# Tuning a minibinder against Cmr5

The target is Cmr5, a subunit of the type III-B CRISPR effector complex.

Target sequence: MGNLEMMINNVAFKIVKEIENMKKEEKEWKKYKNEIEKALGVLSNDGVYAYWVYCKSKEIDKIFIEKIEPLMKYTKTTLNDGSYEEYFQKLSNDINDLLFFKEILERTLILARYHAKALGDD

Starting binder, 63 residues: NRMSRLTRAERLLHKALRNPAYRKKFGGMTPMELIRRILRAPAANDFADDDDDDDAVIAKLAA

Folding the sequences together gives this model.
């Protein structure tokens, strides 16, 4: 398994683990679990910047943006001073970098969705 | 080549970031506000097929 594949797996597990840690707050746990699918849909249909905007607007960025930060190291775009708005605008301006990040983020969210279903399938 | 792999939202954003004339057509909207309108108006995306003028779509979003 290559370094990138390992990172995709690790980030997917991290997302689900953070959601699982919310189980004692049933309302928050269900919200974040359901948002994996919705955020993946926005990513696939509208793109990476739209995913960022969606996550910020739903106030789920603590998980769906902060926990995917390790994936940013595989792009040519640099995260400076923790400014996600700057990062995603710069990324969106470089089409090849954008499409690469979209692919690896999609793979990560698909894996996270799979793992989350195992947690909450009742 | 790579432009053909972009969704409508990605293409409009890319043009807005690279071209000041397109930014002015947004009516002063920030990139974030542009995308928020796209996320709320899926019918605008359905209306805007590949042959539709991006300028027409931008005008609808800026209205």
């Amino acid at each position: 398994m290559g370094n990138l594949e390992m990172m995709i797996n690790n980030v997917a597990f991290k997302i689900v683990k953070e959601i699982e840690n919310m189980k004692k707050e049933e309302k928050e746990w269900k919200k974040y679990k359901n948002e994996i699918e919705k955020a993946l849909g926005v990513l696939s249909n509208d793109g990476v910047y739209a995913y960022w905007v969606y996550c910020k607007s739903k106030e789920i960025d603590k998980i769906f943006i902060e926990k995917i930060e390790p994936l940013m190291k595989y792009t040519k775009t640099t995260l400076n001073d923790g400014s996600y708005e700057e990062y995603f605008q710069k990324l969106s301006n470089d089409i090849n970098d954008l499409l690469f990040f979209k692919e690896i983020l999609e793979r990560t969210l698909i894996l996270a969705r799979y793992h989350a279903k195992a947690l909450g399938d009742d | 080549n790579r432009m053909s792999r972009l969704t409508r939202a990605e293409r409009l954003l890319h043009k807005a970031l690279r071209n000041p004339a397109y930014r002015k057509k947004f009516g002063g909207m920030t990139p974030m506000e542009l995308i928020r309108r796209i996320l709320r108006a899926p019918a605008a995306n359905d209306f805007a097929d590949d042959d539709d003028d991006d300028d027409a779509v931008i005008a609808k979003l800026a209205a």

The site on Cmr5 is mostly helical. One side presents D46, G47, Y49, A50, W52 and V53, and the other presents Q89, S92, N93, I95, L99 and K102.

All structures and binding effects here are computed, not measured. Each step mutates the baseline, meaning the best binder so far.

Step 1. If the binder undergoes R2V, L6V and P31D, its complex is predicted to form far less readily. No reliable pose emerges. Binder R2 and L6 normally rest on target I95 and L99, which the shorter valines may not reach, while D31 would bring negative charge near target E85. The starting design remains the baseline.

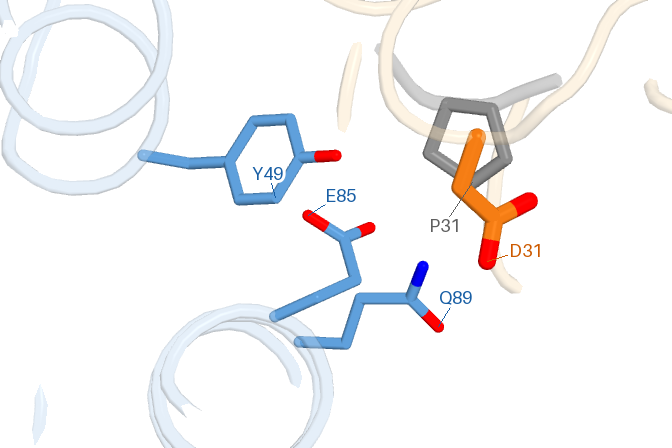
P31D, overlaid on the earlier pose near target Y49, E85 and Q89, with the old side chain gray, the new one orange and target residues blue. Dashes in these pictures mark polar contacts in a single prediction; some don't hold up in repeat predictions, and the text doesn't count them.

Step 2. The predicted effect of R2L and H14Y is improved target engagement. Binder L2 keeps target I95 but gives up the arginine's contacts with N96 and L99. Binder Y14 still lies against target N93 and I95, without the histidine's hydrogen bond to the S92 backbone. More hydrophobic surroundings for I95 may outweigh the lost hydrogen bonds. Both mutations enter the baseline.

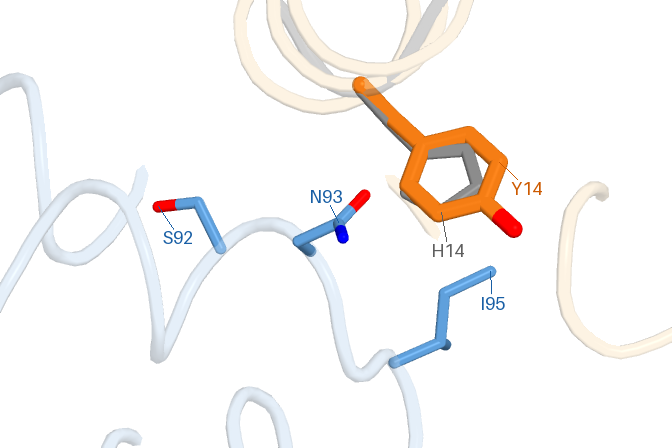
H14Y beside target S92, N93 and I95.

Step 3. In the L13F, R36I variant, predicted recognition is far poorer than in the baseline. Binder L13 had touched target Y49 and S92, and binder R36 had touched target V53. The variant has no dependable pose, so its contacts cannot show which change is responsible. The pair is discarded.

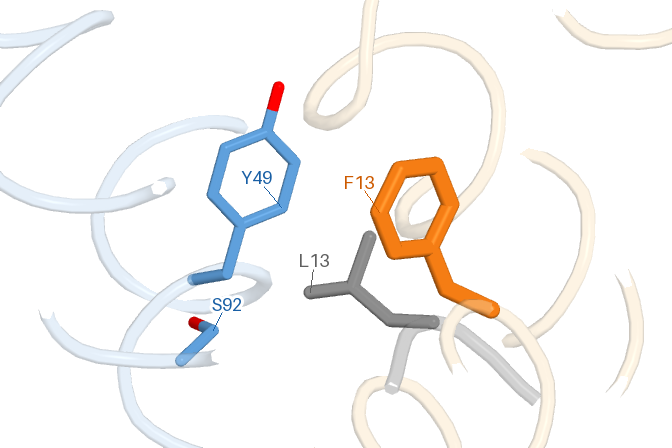
L13F, overlaid on the earlier pose near target Y49 and S92.

Step 4. Here's the takeaway for T7E, R18Q and P31I: predicted binding deteriorates sharply. The binder's placement becomes uncertain. In the baseline, its T7 hydrogen-bonds to the backbone of target D46, and glutamate may break that bond while repelling the aspartate. Binder R18's bond to target N93 and binder P31's fit against target Y49 and Q89 are also at risk. The baseline stands.

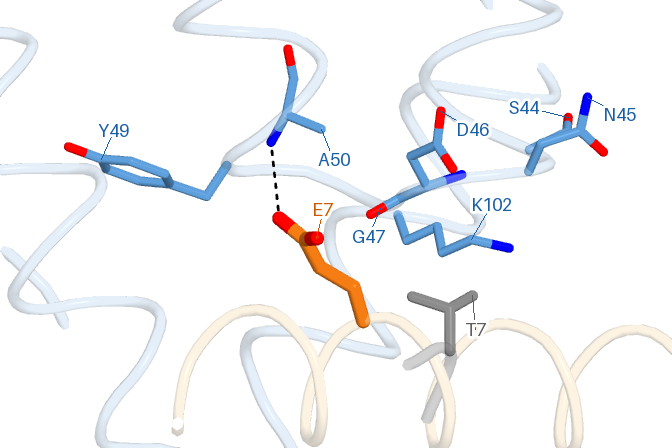
T7E among target residues including N45, D46, G47 and K102.

Step 5. Should M3L and M32W be made, recognition is expected to deteriorate greatly. No convincing complex is found. Binder M3 had leaned on target I95, while binder M32 had lain across target W52 and V53, its backbone hydrogen-bonded to Y49. A rigid indole may not fit where flexible methionine does. Neither mutation is kept.

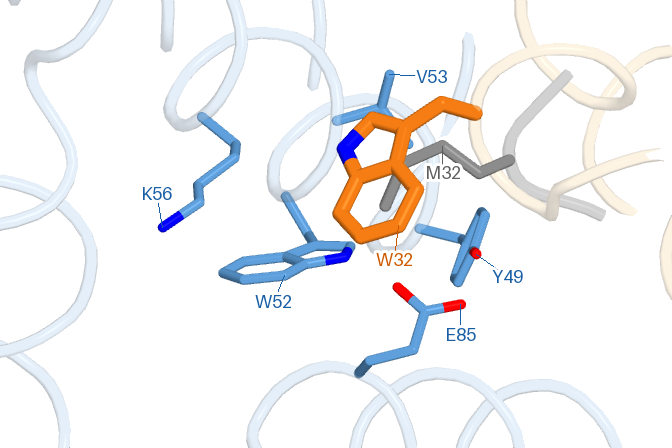
M32W near target Y49, W52, V53 and K56.

Step 6. For L6W with E10N, modelled binding deteriorates severely relative to the baseline. The pose is unresolved. Neutral asparagine cannot reproduce the salt bridge from binder E10 to target K102, and tryptophan may crowd the spot where binder L6 meets target I95. Both are dropped.

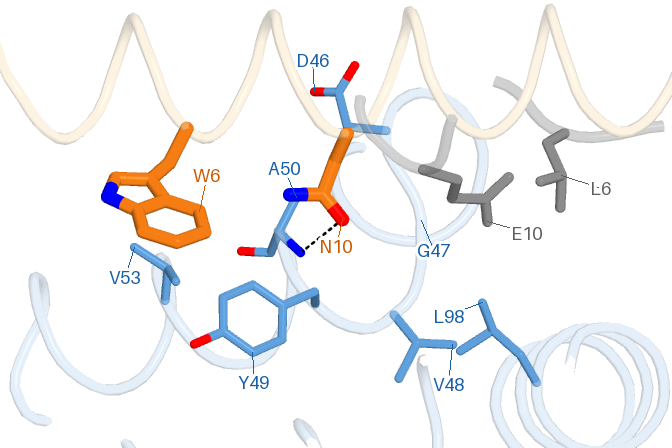
E10N and L6W with target residues including D46, G47 and L98.

Step 7. If the binder undergoes N1S, L13F and I35M, its complex is predicted to form more readily. Binder position 1 has no steady target contact before or after. The other two keep their partners: F13 meets target Y49 and S92, and M35 meets target Y49, A50 and V53. Elsewhere, binder L2 gains target N96, while binder L17 leaves target Q89 and S92 and binder P31 leaves target Y49. An aromatic ring and a pliable methionine may fit better around Y49. Since L13F also appears in step 3, that loss probably reflects R36I or the different context. All three mutations are carried forward.

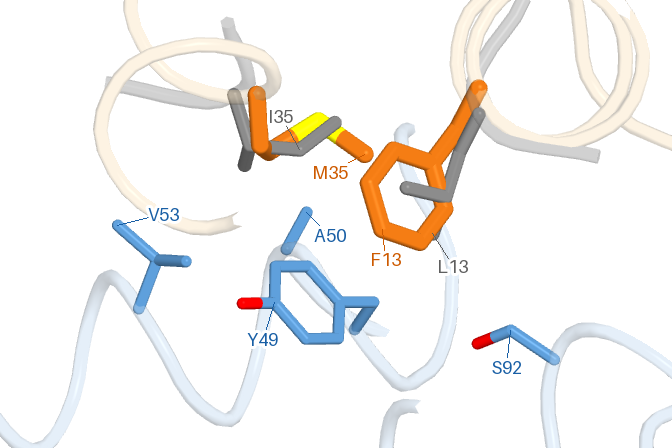
I35M and L13F beside target Y49, A50, V53 and S92.

Step 8. The computed effect of E10F, M32T and M35F is greatly reduced engagement. No trustworthy pose remains. The salt bridge to target K102 becomes impossible, and both binder methionines covering target Y49 and V53 are replaced. Any of these changes could be costly, and none is kept.

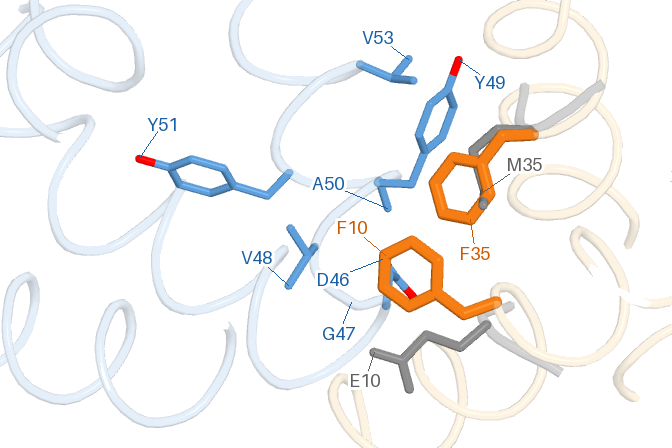
E10F and M35F, overlaid on the earlier pose near target G47, Y49, A50 and V53.

Step 9. In the R5L, L39N variant, predicted recognition is much poorer than in the baseline. The binder cannot be placed reliably. Its R5 had rested on target L99, and its L39 on target D46 and A50. Polar asparagine may be a poor cover for the methyl group of A50, though R5L could matter as much. The baseline is unchanged.

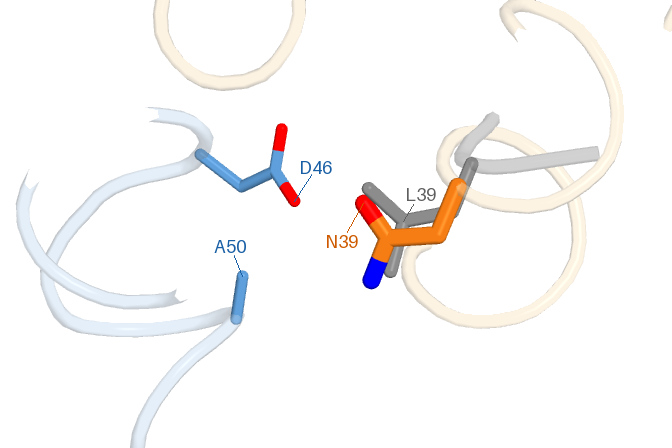
L39N beside target D46 and A50.

Step 10. The takeaway for T7K and A9Q is that predicted binding deteriorates steeply. No clear binding mode survives. Binder T7 and A9 are small residues sitting against target D46, so longer side chains may lack room, even when lysine offers a complementary charge. Both are set aside.

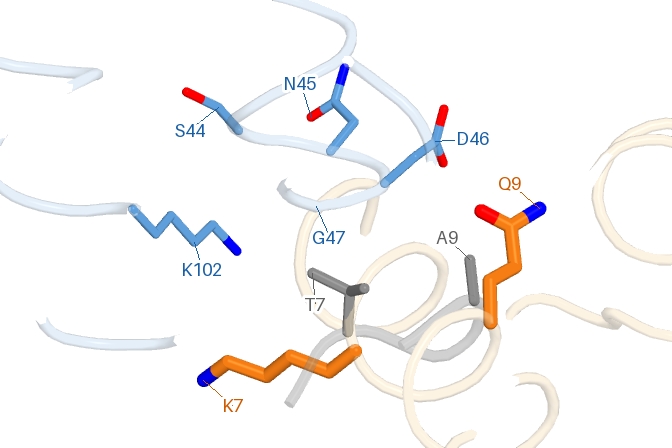
T7K and A9Q, overlaid on the earlier pose near target N45, D46 and G47.

Step 11. Should A9H and L39F be made, recognition is expected to deteriorate drastically. The pose is again uncertain. Binder A9 and L39 both touch target D46, and two rings may overfill that space. Neither is adopted.

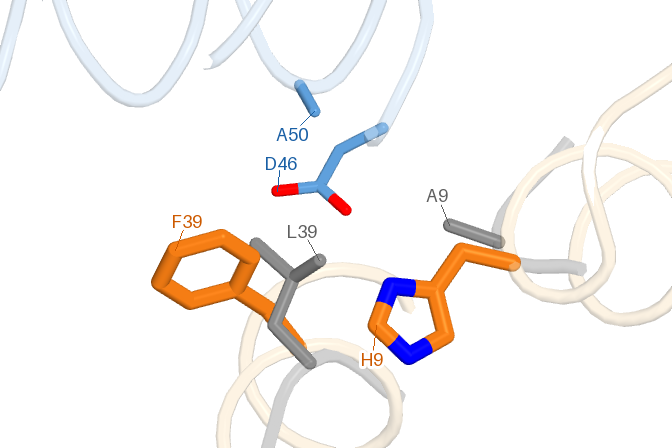
L39F and A9H beside target D46 and A50.

Step 12. For F13L with M35I, computed binding deteriorates relative to the baseline. The restored binder residues touch the same partners around target Y49. Binder L17 regains target Q89 and S92, and binder R18 bonds to target N93, while binder M32 loses target K56. Because binder S1 stays, this reversal suggests that F13 and M35, taken together, contribute to the gain in step 7. They remain in the baseline.

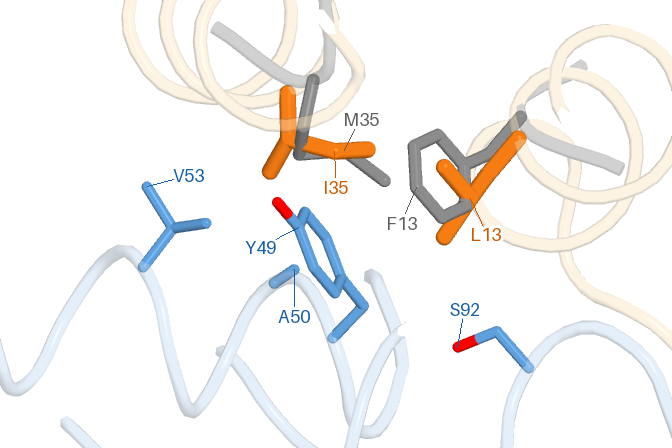
M35I and F13L beside target Y49, A50, V53 and S92.

Step 13. If the binder undergoes R5Y and E10A, its complex is predicted to form much less readily. There is no credible pose. Alanine removes the charge that pairs with target K102, echoing steps 6 and 8, although tyrosine may also disturb the contact between binder position 5 and target L99. The baseline holds.

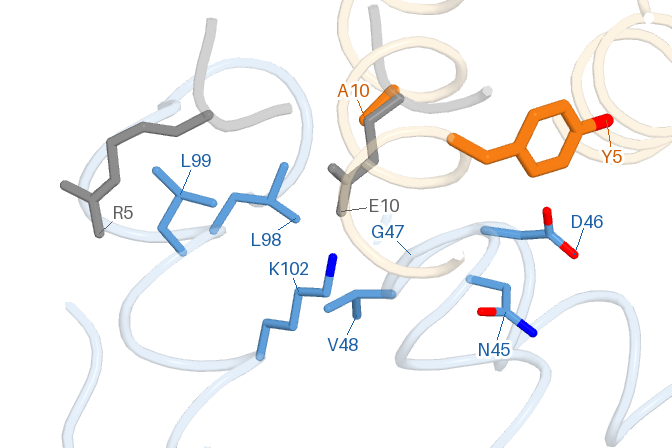
E10A and R5Y, overlaid on the earlier pose near target G47, L98, L99 and K102.

Step 14. The predicted effect of F13W and M35F is reduced engagement. Binder W13 keeps target Y49 but loses S92, while binder F35 retains the methionine's partners. Binder P31 gains target E85, but the hydrogen bonds from binder T7 and M32 to target D46 and Y49 disappear, as does binder R36's contact with target V53. The larger rings may nudge the surfaces out of register. Neither is kept.

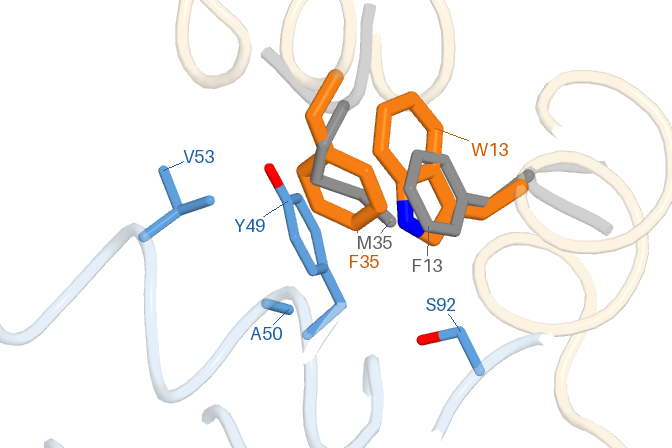
M35F and F13W beside target Y49, A50, V53 and S92.

Step 15. In the L2F, E10A variant, modelled recognition is far poorer than in the baseline. No reliable arrangement is found. Phenylalanine may fit target I95 and N96 less well than binder L2 does, but the recurring suspect is the missing salt bridge to target K102. Both mutations are discarded.

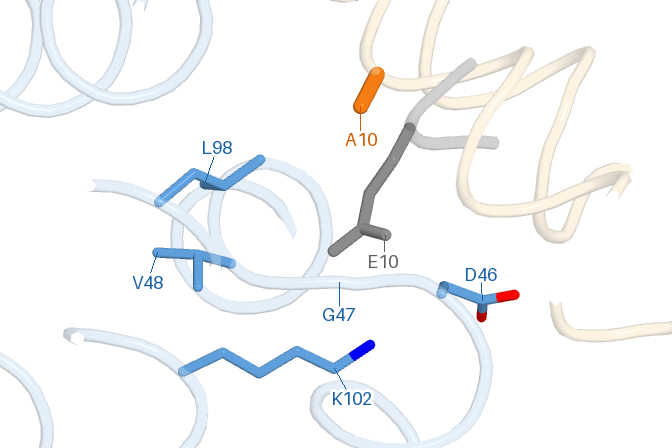
E10A, overlaid on the earlier pose near target G47, L98 and K102.

Step 16. Here's the takeaway for R18N and L34I: predicted binding improves. Binder R18 has no steady contact in the baseline, whereas N18 hydrogen-bonds to target N93, perhaps because a short amide is easier to hold in place. Binder R36 loses target V53. Binder position 34 has no steady target contact before or after, but could contribute indirectly. Both mutations are kept.

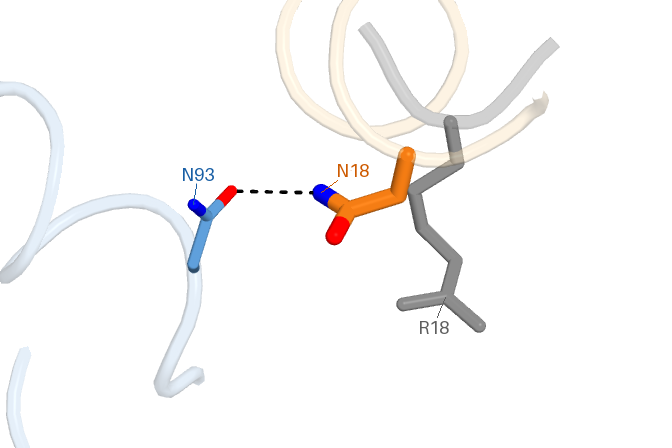
R18N beside target N93.

The best design overall comes from step 16. It carries N1S, R2L, L13F, H14Y, R18N, L34I and I35M, and is predicted to bind far better than the start, with a confidently modelled interface.

Final binder: SLMSRLTRAERLFYKALNNPAYRKKFGGMTPMEIMRRILRAPAANDFADDDDDDDAVIAKLAA

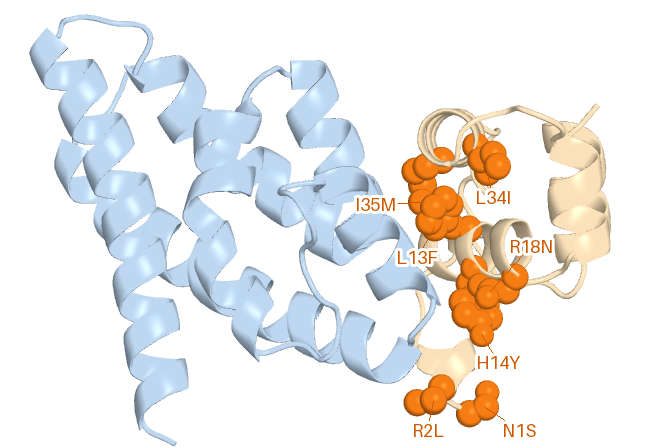
The whole final complex, with the target pale blue, the binder pale orange and side chains that differ from the start as orange spheres.

For this target, the predictions favor hydrophobic side chains of well-matched size on two patches. Binder F13, M32 and M35 cover the region around target Y49 and V53, with binder L39 alongside on target A50. Binder L2, L6 and Y14 gather around target I95. Among polar contacts, the predictions favor glutamate at binder position 10, facing target K102, and a short amide at position 18, facing target N93. Binder positions 7 and 9 appear best kept small, near target N45 and D46.

On the binder, the predictions discourage removing the charge at 10, enlarging 7 or 9, replacing R5, L6, P31, M32 or L39, and combining tryptophan at 13 with phenylalanine at 35. Every step changes several residues, so each single-position preference remains an inference.